# Substitutions in a minibinder against a Clostridiaceae RIO1 family protein

The surface covered by this binder was part helix and part loop: hydrophobic side chains from two helical segments, next to loops bearing arginines and accessible backbone groups. It belonged to a RIO1 family protein from Clostridiaceae, possibly one domain of a longer chain. All structures and binding outcomes here were computed by structure prediction, and none was measured.

Target sequence: MNKKIDIILQKHIDSYSVKKKFYSKKNEVYLIDVEKSDGQNMLCIFKKYIECTGNKSKETFLLKILRENGLSVPRIYFEGVDYVLLEYLAGDTLLDTIINLEKNQGESFDYERNYIVLFNVFKWLQSLHRITKDTMGRGYIFGDMNFRNFIINDEVYGIDLEDCNCRGYKEQDGGRFCAFLLTYAPIFTKWKLLATKQSVEIMTEEFGYDIHLLKNEIEKELSEINKRRGIKIPYDVIEKILY

Starting binder, 73 residues: MSEDEEVKAIQKELAELIKSGKFKKLSGEEFQGYFDKLFAHAEHPVVKKFLDEAAKGKVPAVLEKYAKFLKKK

In silico complex, binder last:
Amino acid sequence: MNKKIDIILQKHIDSYSVKKKFYSKKNEVYLIDVEKSDGQNMLCIFKKYIECTGNKSKETFLLKILRENGLSVPRIYFEGVDYVLLEYLAGDTLLDTIINLEKNQGESFDYERNYIVLFNVFKWLQSLHRITKDTMGRGYIFGDMNFRNFIINDEVYGIDLEDCNCRGYKEQDGGRFCAFLLTYAPIFTKWKLLATKQSVEIMTEEFGYDIHLLKNEIEKELSEINKRRGIKIPYDVIEKILY
Amino acid sequence: MSEDEEVKAIQKELAELIKSGKFKKLSGEEFQGYFDKLFAHAEHPVVKKFLDEAAKGKVPAVLEKYAKFLKKK
């Protein structure tokens, strides 16, 4: 246990134990089991920001605005200059959810079941954009569309808001979503082609995404993934998911 | 430049943008740039108060309130 983290936690919490340290390139992130004064236990996320260039302040600012306006994001329990204790969100990640849907369905793609999952992710993204547009005057995108950044339980929760920004447009989140969906293992399966096509239909028909911008962003992200991983992009993938 | 001077400069730029009507015309890149500067100074008392108020209310309205303080000097 890091003595520096114990010094911080002891200021706020009488009884706790560190359960796990998550991998993080920029920060220290721990799962903490907190014993409350009533004897009940509660899991929390302790996050300490190592790069102190305003990252903590940006993330907590967004968490406060979004939660005040009803978006499903972690609650802040306490914070300091470079640390925060956040709500732990139980449930599968979106990645776990997608893996399980494909495994269970195989070649029997369940359009109704999958629609619910996919629609609720894009609904969450639309709410992020709408809330930030209304409160800040600029619509924000999520940015880091890694499926591990979404927790699926009774609701869709977005976690890790460090990459949220108003520099981009919603089709960038959409393109990243599609490219990641296609390229998580196993890559480019028939199931994933159908799920991605369904995602494109939801984004364009239900949420007003521009299909031409979306196509460009999908191609851009697939190219970037190919550069990193050396995967072969099927020549007809765009035709199969857009048309 | 000291942190106090940087914060005062950011405040002055934002106030001029609001008074001239240019704030609402900022690109997303420009908007994000100003907020990144504010977040970099989040522990400065003036910035901390602004961010706390902005988190609870509408950002343009809070910025207009803060712009008025610059007129008094």
């Amino acid at each position: 246990m890091n003595k520096k983290i114990d010094i911080i936690l002891q200021k706020h919490i009488d009884s706790y134990s560190v359960k796990k340290k998550f991998y993080s390139k920029k920060n220290e992130v721990y799962l903490i089991d907190v014993e409350k004064s009533d004897g009940q236990n509660m899991l929390c996320i302790f996050k300490k920001y190592i790069e102190c260039t305003g990252n903590k302040s940006k993330e907590t600012f967004l968490l406060k605005i979004l939660r005040e306006n009803g978006l499903s994001v972690p609650r802040i329990y306490f914070e300091g200059v470079d640390y925060v204790l956040l709500e732990y969100l139980a449930g599968d990640t979106l990645l776990d959810t997608i893996i399980n849907l494909e495994k269970n369905q195989g070649e029997s793609f369940d359009y109704e079941r999958n629609y619910i999952v996919l629609f609720n992710v894009f609904k969450w993204l639309q709410s992020l954009h709408r809330i930030t547009k209304d409160t800040m005057g600029r619509g924000y995108i999520f940015g880091d569309m890694n499926f591990r950044n979404f927790i699926i339980n009774d609701e869709v929760y977005g976690i890790d808001l460090e990459d949220c920004n108003c520099r981009g447009y919603k089709e960038q989140d959409g393109g990243r979503f599609c490219a990641f969906l296609l390229t998580y293992a196993p890559i480019f399966t028939k199931w994933k082609l159908l799920a991605t096509k369904q995602s494109v239909e939801i984004m364009t028909e239900e949420f007003g995404y521009d299909i031409h911008l979306l196509k460009n962003e999908i191609e851009k992200e697939l190219s970037e993934i190919n550069k990193r991983r050396g995967i072969k992009i099927p020549y007809d993938v765009i035709e199969k998911i857009l048309y | 430049m000291s942190e106090d001077e940087e914060v005062k400069a950011i405040q002055k730029e934002l106030a001029e943008l609001i008074k001239s009507g240019k704030f609402k015309k900022l690109s997303g890149e420009e908007f994000q740039g100003y907020f990144d500067k504010l977040f970099a100074h989040a522990e400065h008392p003036v910035v901390k108060k602004f961010l706390d108020e902005a988190a609870k209310g509408k950002v343009p309205a809070v910025l207009e309130k803060y712009a008025k303080f610059l007129k008094k000097k």

The binder's second helix ran from the target's C166 and R167 toward F61, its third helix lay against F61, and the start of its fourth met T135 and M136. Each step was made on the working design, the best so far, and compared with it.

## Step 1: L26Y

The binder's L26, in the loop before helix 2, made a backbone hydrogen bond to the target's R138. With tyrosine there, predicted binding was sharply reduced, and the change was dropped. The binder could no longer be placed with confidence. Tyrosine has the same backbone groups, so its ring may have disturbed the loop that presented them.

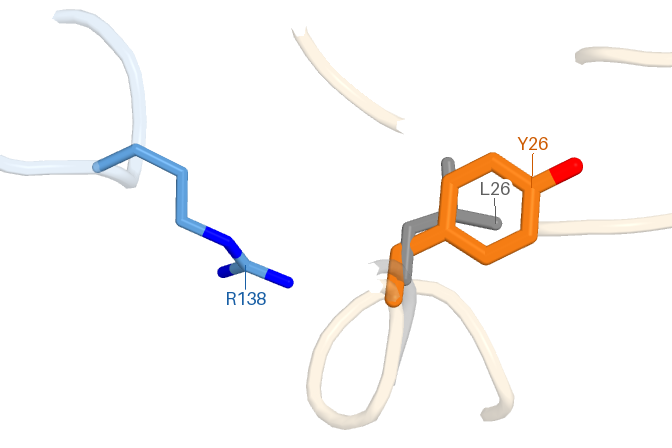
L26Y beside the target's R138, with the old side chain in gray, the new one in orange and target residues in blue. Here and below, any dashes link polar atoms that lie close in one sampled model; some don't hold up in repeat predictions, and the text doesn't count them.

## Step 2: Q32Y/A54S

In helix 2, Q32 lay against the target's N165, C166 and R167 and hydrogen-bonded to the C166 backbone; in helix 3, A54 touched the target's F61. The double variant was predicted to bind far worse and was discarded. No reliable binding arrangement emerged. Tyrosine may have been too large for the glutamine's place, or serine too polar beside F61, but the two effects could not be separated.

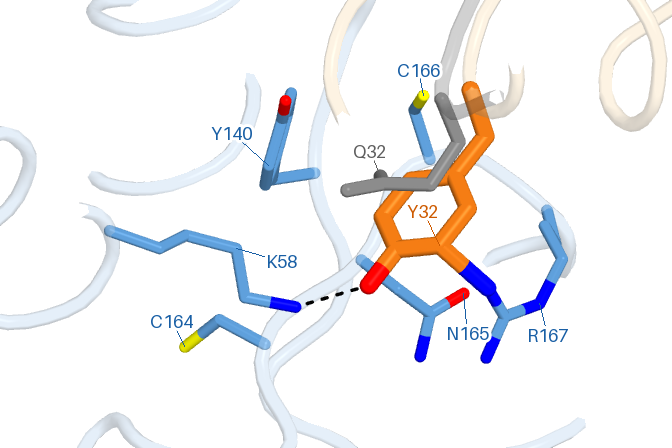
Q32Y among target residues including Y140, N165, C166 and R167.

## Step 3: F31Y

F31 of helix 2 rested on the target's M136, R138 and C166. Adding a hydroxyl left predicted binding essentially unchanged, so phenylalanine stayed. Y31 still met R138 and C166 and hydrogen-bonded to the M136 backbone, while the binder's F35 lost contact with the target's F61. The gain and loss may have canceled.

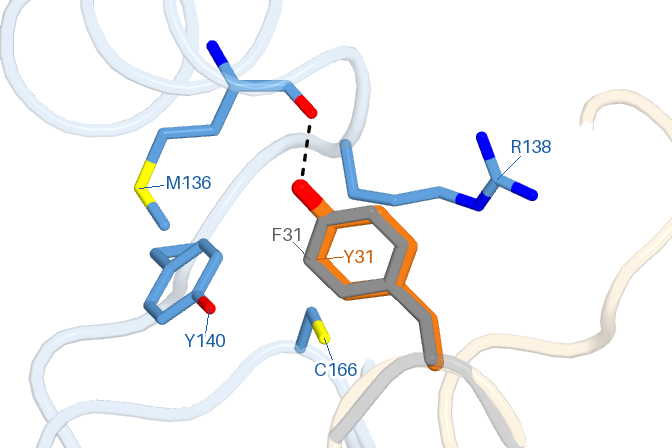
F31Y with the target's M136, R138, Y140 and C166.

## Step 4: G28N

G28, early in helix 2, only grazed the target's C166 and R167. The asparagine variant was expected to be a stronger binder and became the working design. N28 lay against C166 and hydrogen-bonded to both its backbone and R138. An amide can donate and accept hydrogen bonds, which probably suited this polar spot well enough to outweigh a lost backbone bond from the binder's F23 to R138.

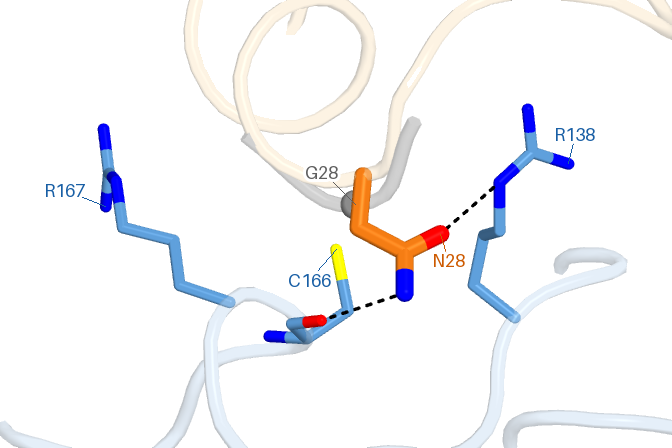
G28N with the target's R138, C166 and R167.

## Step 5: E43F

E43, in the loop after helix 2, touched the target's V81. Phenylalanine reduced predicted binding and was not kept. Its ring reached the target's G80 as well as V81, so the contacts did not explain the decline. Perhaps this loop position was too exposed to bury an aromatic group.

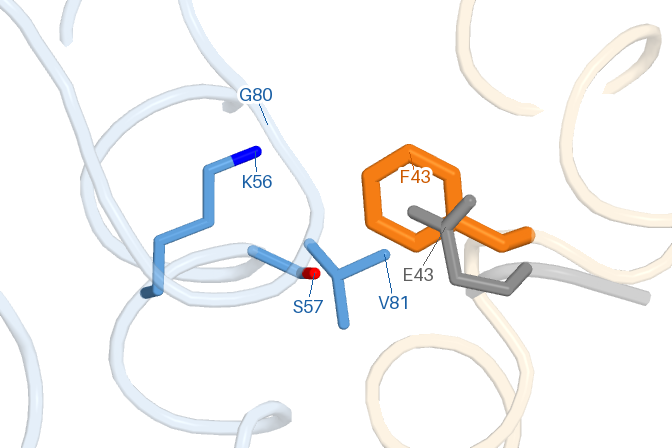
E43F near the target's K56, S57, G80 and V81.

## Step 6: F69E

F69 sat in helix 4, with no lasting contact to the target. Predicted binding improved with glutamate, which joined N28 in the working design. E69 made no steady contact either. Any benefit was presumably indirect, perhaps through the binder's fold or charge.

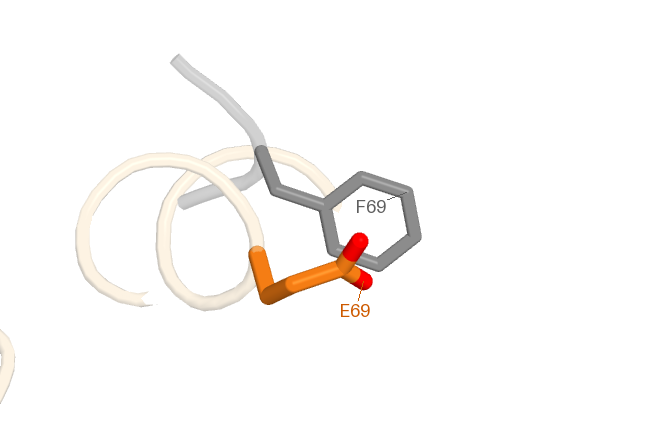
F69E, with no target residue close enough to be drawn.

## Step 7: A42G/A55L

The binder's loop residue A42 brushed the target's S57, and A55 of helix 3 touched the target's F61 and K64. The pair made no real difference to predicted binding and was set aside. G42 still brushed S57, and L55 extended to the target's I65. The binder's E43 gained a salt bridge to the target's K56, but its F31 left M136, suggesting an even trade.

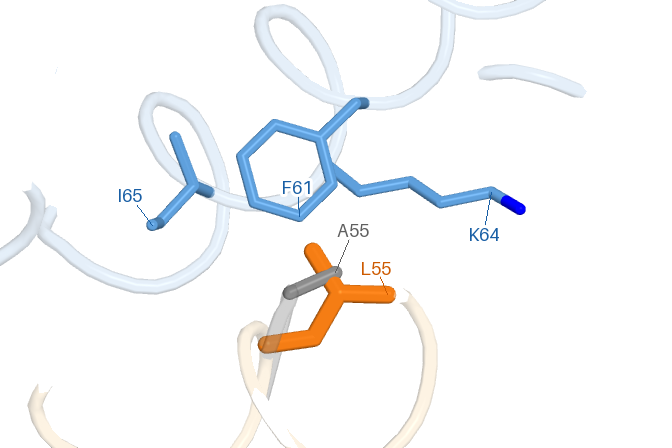
A55L with the target's F61, K64 and I65.

## Step 8: A40E/K73Q

A40, late in helix 2, skimmed the target's T53 and G54, while the binder's terminal K73 had no steady partner. This variant was predicted to bind about as well as the working design, which stood. E40 only skimmed G54 and Q73 remained free, so neither change in charge appeared to reach anything useful.

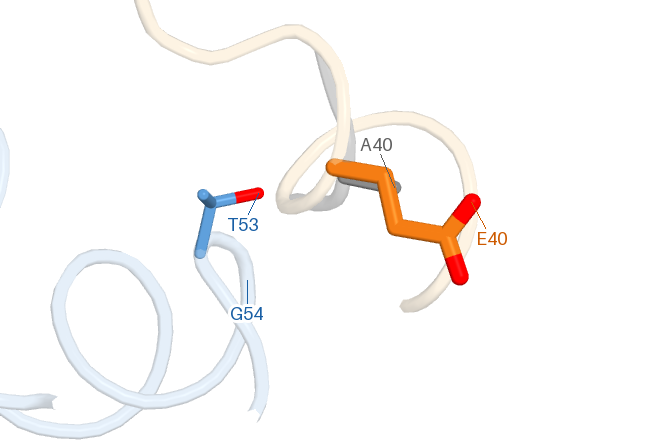
A40E near the target's T53 and G54.

## Step 9: A55V

Here A55, against the target's F61 and K64, was changed alone. Predicted binding stayed level, and alanine was retained. Like leucine, valine added a contact with the target's I65. There was apparently room for a larger aliphatic group, though filling it was not enough by itself.

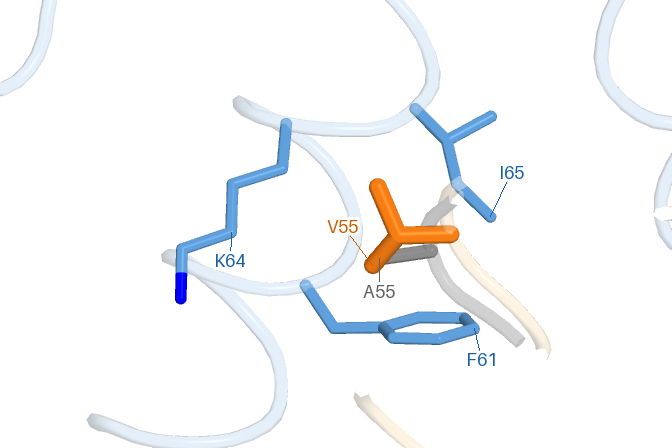
A55V with the target's F61, K64 and I65.

## Step 10: D36A

D36 of helix 2 formed a salt bridge with the target's R167. The alanine variant was expected to be a weaker binder and was rejected. A36 had no steady contact, and the binder's K58 lost its hydrogen bond to the target's D134 backbone, although F31 picked up the target's Y140. Losing the carboxylate opposite the arginine was the simplest explanation.

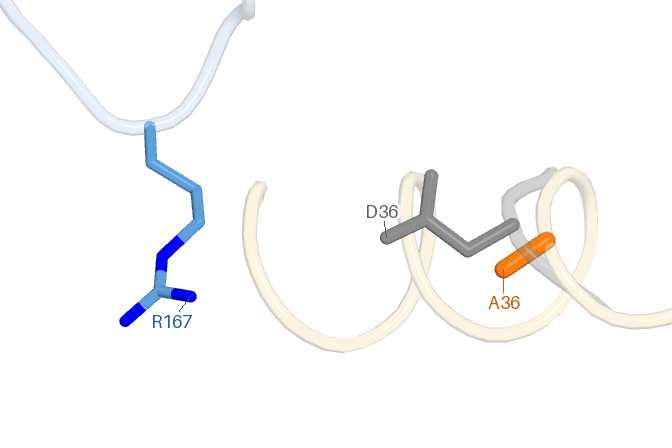
D36A opposite the target's R167.

## Step 11: F35M/A55V

F35 of helix 2 lay on the target's F61 and M136, and A55 on F61 and K64. Together the substitutions improved predicted binding, and both were carried forward. M35 only brushed the target's M136 and Y140, while V55 again added I65. The binder's F31 lost C166, but its K58 gained a salt bridge to D134, V59 reached F61, and P60 settled on M136.

Since A55V alone had been neutral on the same design, methionine seemed to be needed, either by itself or with valine. Exchanging a rigid ring for a flexible chain may have let the start of helix 4 seat more closely.

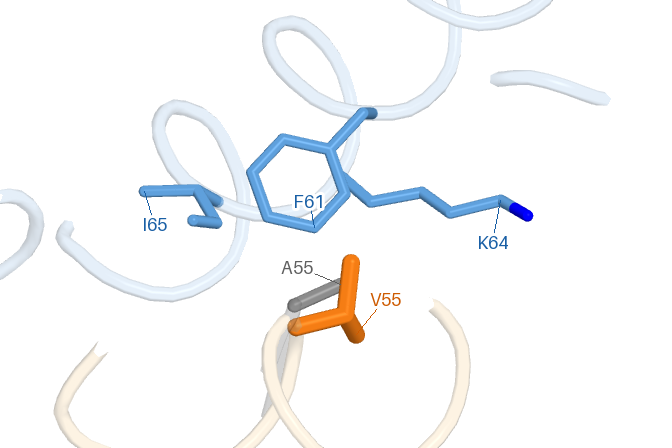
A55V, made alongside F35M, with the target's F61, K64 and I65.

## Step 12: K12L/A40E

K12 of helix 1 had no regular contact with the target, and A40 had lain at the fringe by the target's T53 and G54. Predicted binding was unchanged, and neither substitution was adopted. L12 found no partner, and E40 only grazed the target's C52, T53 and G54, again suggesting a tolerant edge position.

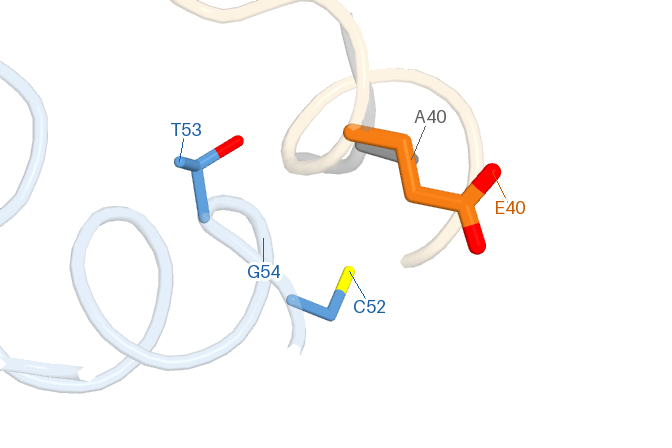
A40E near the target's C52, T53 and G54.

## Step 13: V59A

V59, at the start of helix 4, touched the target's F61 and M136 and made a backbone-to-backbone hydrogen bond with T135. With alanine the design was predicted to bind much worse, so valine stayed. A59 kept the hydrogen bond and M136 but no longer reached F61, and the salt bridge from the binder's K58 to D134 disappeared. Valine's two methyl groups probably braced this region against the target's hydrophobic patch.

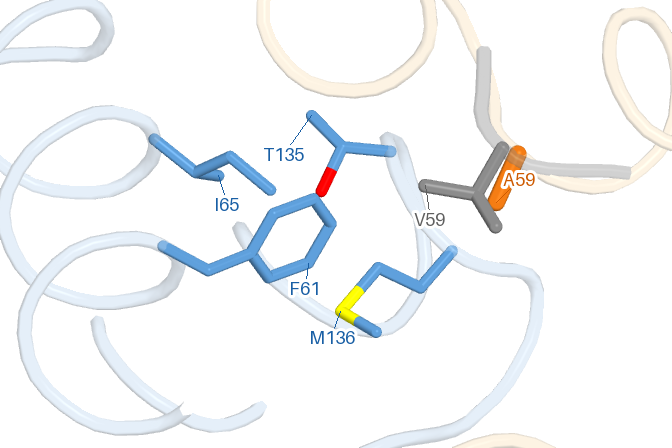
V59A with the target's F61, I65, T135 and M136.

## Step 14: E30K

E30 of helix 2 made no persistent contact with the target. Reversing its charge had no appreciable effect on predicted binding, and the working design stood. K30 was equally unengaged, presumably facing solvent.

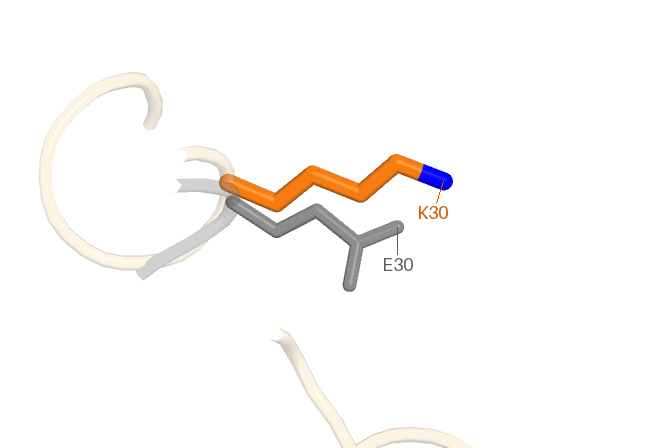
E30K, with no target residue near enough to be drawn.

## Step 15: D36E/V59W

D36 was paired with the target's R167, and V59 sat on F61 and M136 with its backbone bonded to T135. Predicted binding was reduced, and the pair was dropped. E36 preserved the salt bridge. W59 touched F61, T135 and M136 but lost the backbone bond; the binder's K58 lost its salt bridge and P60 left M136, while F31 regained C166. This hinted that tryptophan was too bulky where alanine had been too small, although a cost from D36E could not be excluded.

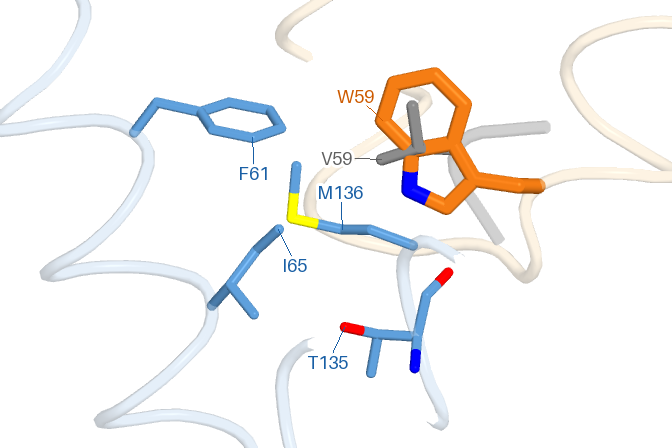
V59W with the target's F61, I65, T135 and M136.

## Step 16: K24P

K24, in the loop before helix 2, had no stable partner on the target. The proline variant was expected to bind about equally well and was not taken forward. P24 came only marginally into contact with the target's R138, and the loop seemed to tolerate the stiffer backbone.

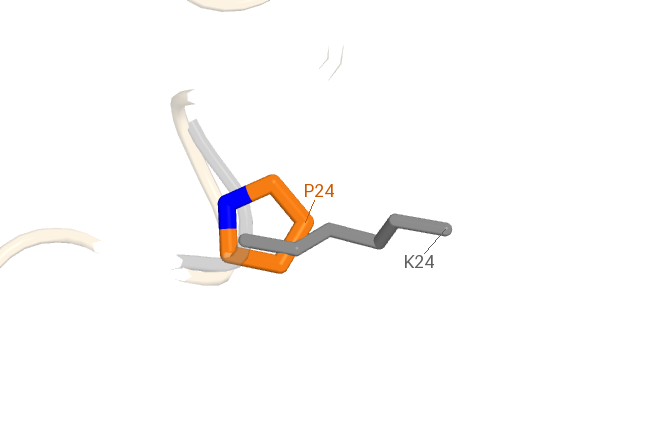
K24P, with no target residue close enough to be drawn.

## Step 17: P60A

P60 of helix 4 rested on the target's M136. Alanine gave a design predicted to bind worse, and proline was kept. A60 made no steady contact; the binder's V59 lost F61 and its K58 lost the D134 salt bridge, although M35 now touched F61. Proline probably supplied both a nonpolar surface and a backbone restraint that positioned its neighbors.

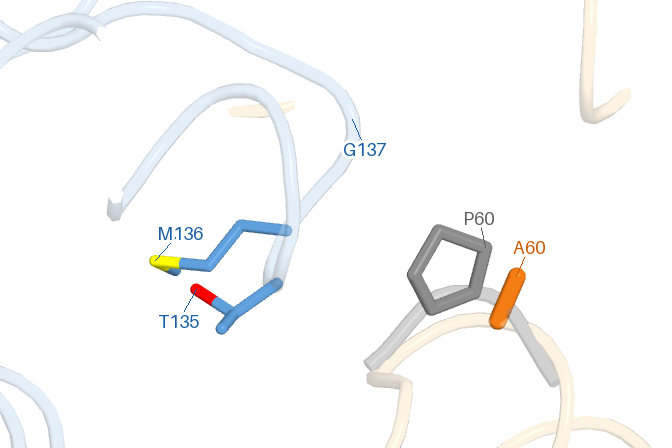
P60A with the target's T135, M136 and G137.

## Step 18: N28E/E29I

N28 hydrogen-bonded to the target's R138 and C166 backbone, while E29 lay along R167 and formed a salt bridge with it. The double variant was expected to be a weaker binder and was discarded. E28 and I29 still touched those residues, but their hydrogen bonds and salt bridge were gone, as were the salt bridges of the binder's D36 and K58. Glutamate lacks the amide's hydrogen-bond donor and isoleucine has no charge, so either could have been responsible.

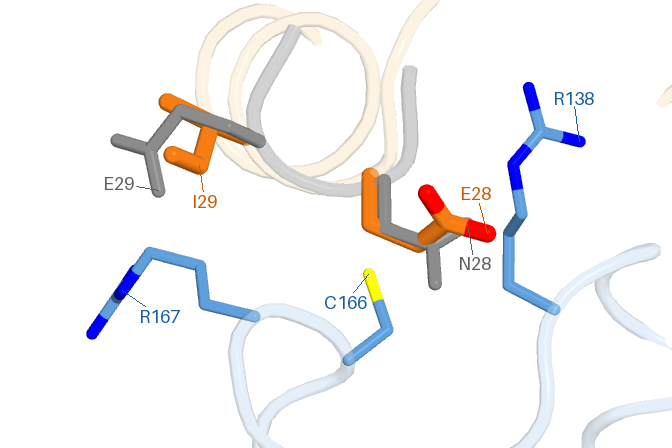
N28E/E29I with the target's R138, C166 and R167.

## The resulting design

The best design carried G28N, F35M, A55V and F69E. It was predicted to bind far better than the starting sequence, with a confidently modelled interface.

Final sequence: MSEDEEVKAIQKELAELIKSGKFKKLSNEEFQGYMDKLFAHAEHPVVKKFLDEAVKGKVPAVLEKYAKELKKK

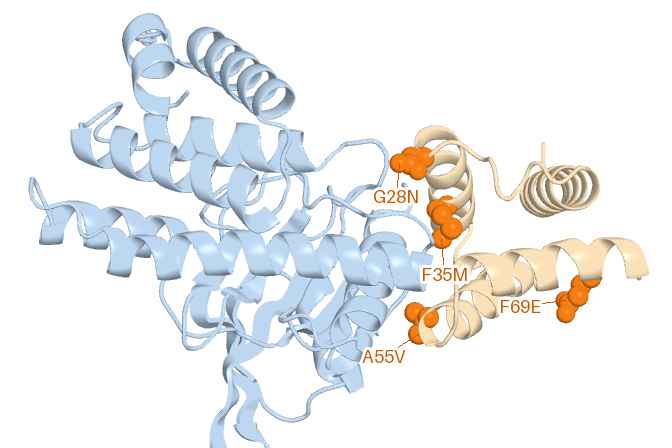
The whole final complex, with the target in pale blue, the binder in pale orange and side chains that differ from the start as orange spheres.

## What this target wants from a binder

Against the target's F61 and M136, the predictions favored closely fitted nonpolar groups. The binder's F39, L51, A54 and V55 surrounded F61, F31 and P60 covered M136, and V59 spanned both. Valine at 59 and proline at 60 were preferred, as was methionine at 35 when accompanied by valine at 55. Nearby, the binder's K58 paired with the target's D134, a salt bridge lost in every later variant with reduced predicted binding.

Along the target's R138, C166 and R167, the predictions favored matched polar groups: amides at binder positions 28 and 32 and carboxylates at 29 and 36, with leucine retained at 26. Of these four polar positions, only 28 and 36 were tested singly.

The predictions argued against aromatic rings at 26 and 43, alanine at 36, 59 or 60, and the pairs Q32Y/A54S, D36E/V59W and N28E/E29I. Binder positions 12, 24, 30, 40 and 73 appeared tolerant, and glutamate was favored at 69 for reasons the interface did not reveal. Extra contacts alone, as at 43 and 55, did not improve predicted binding.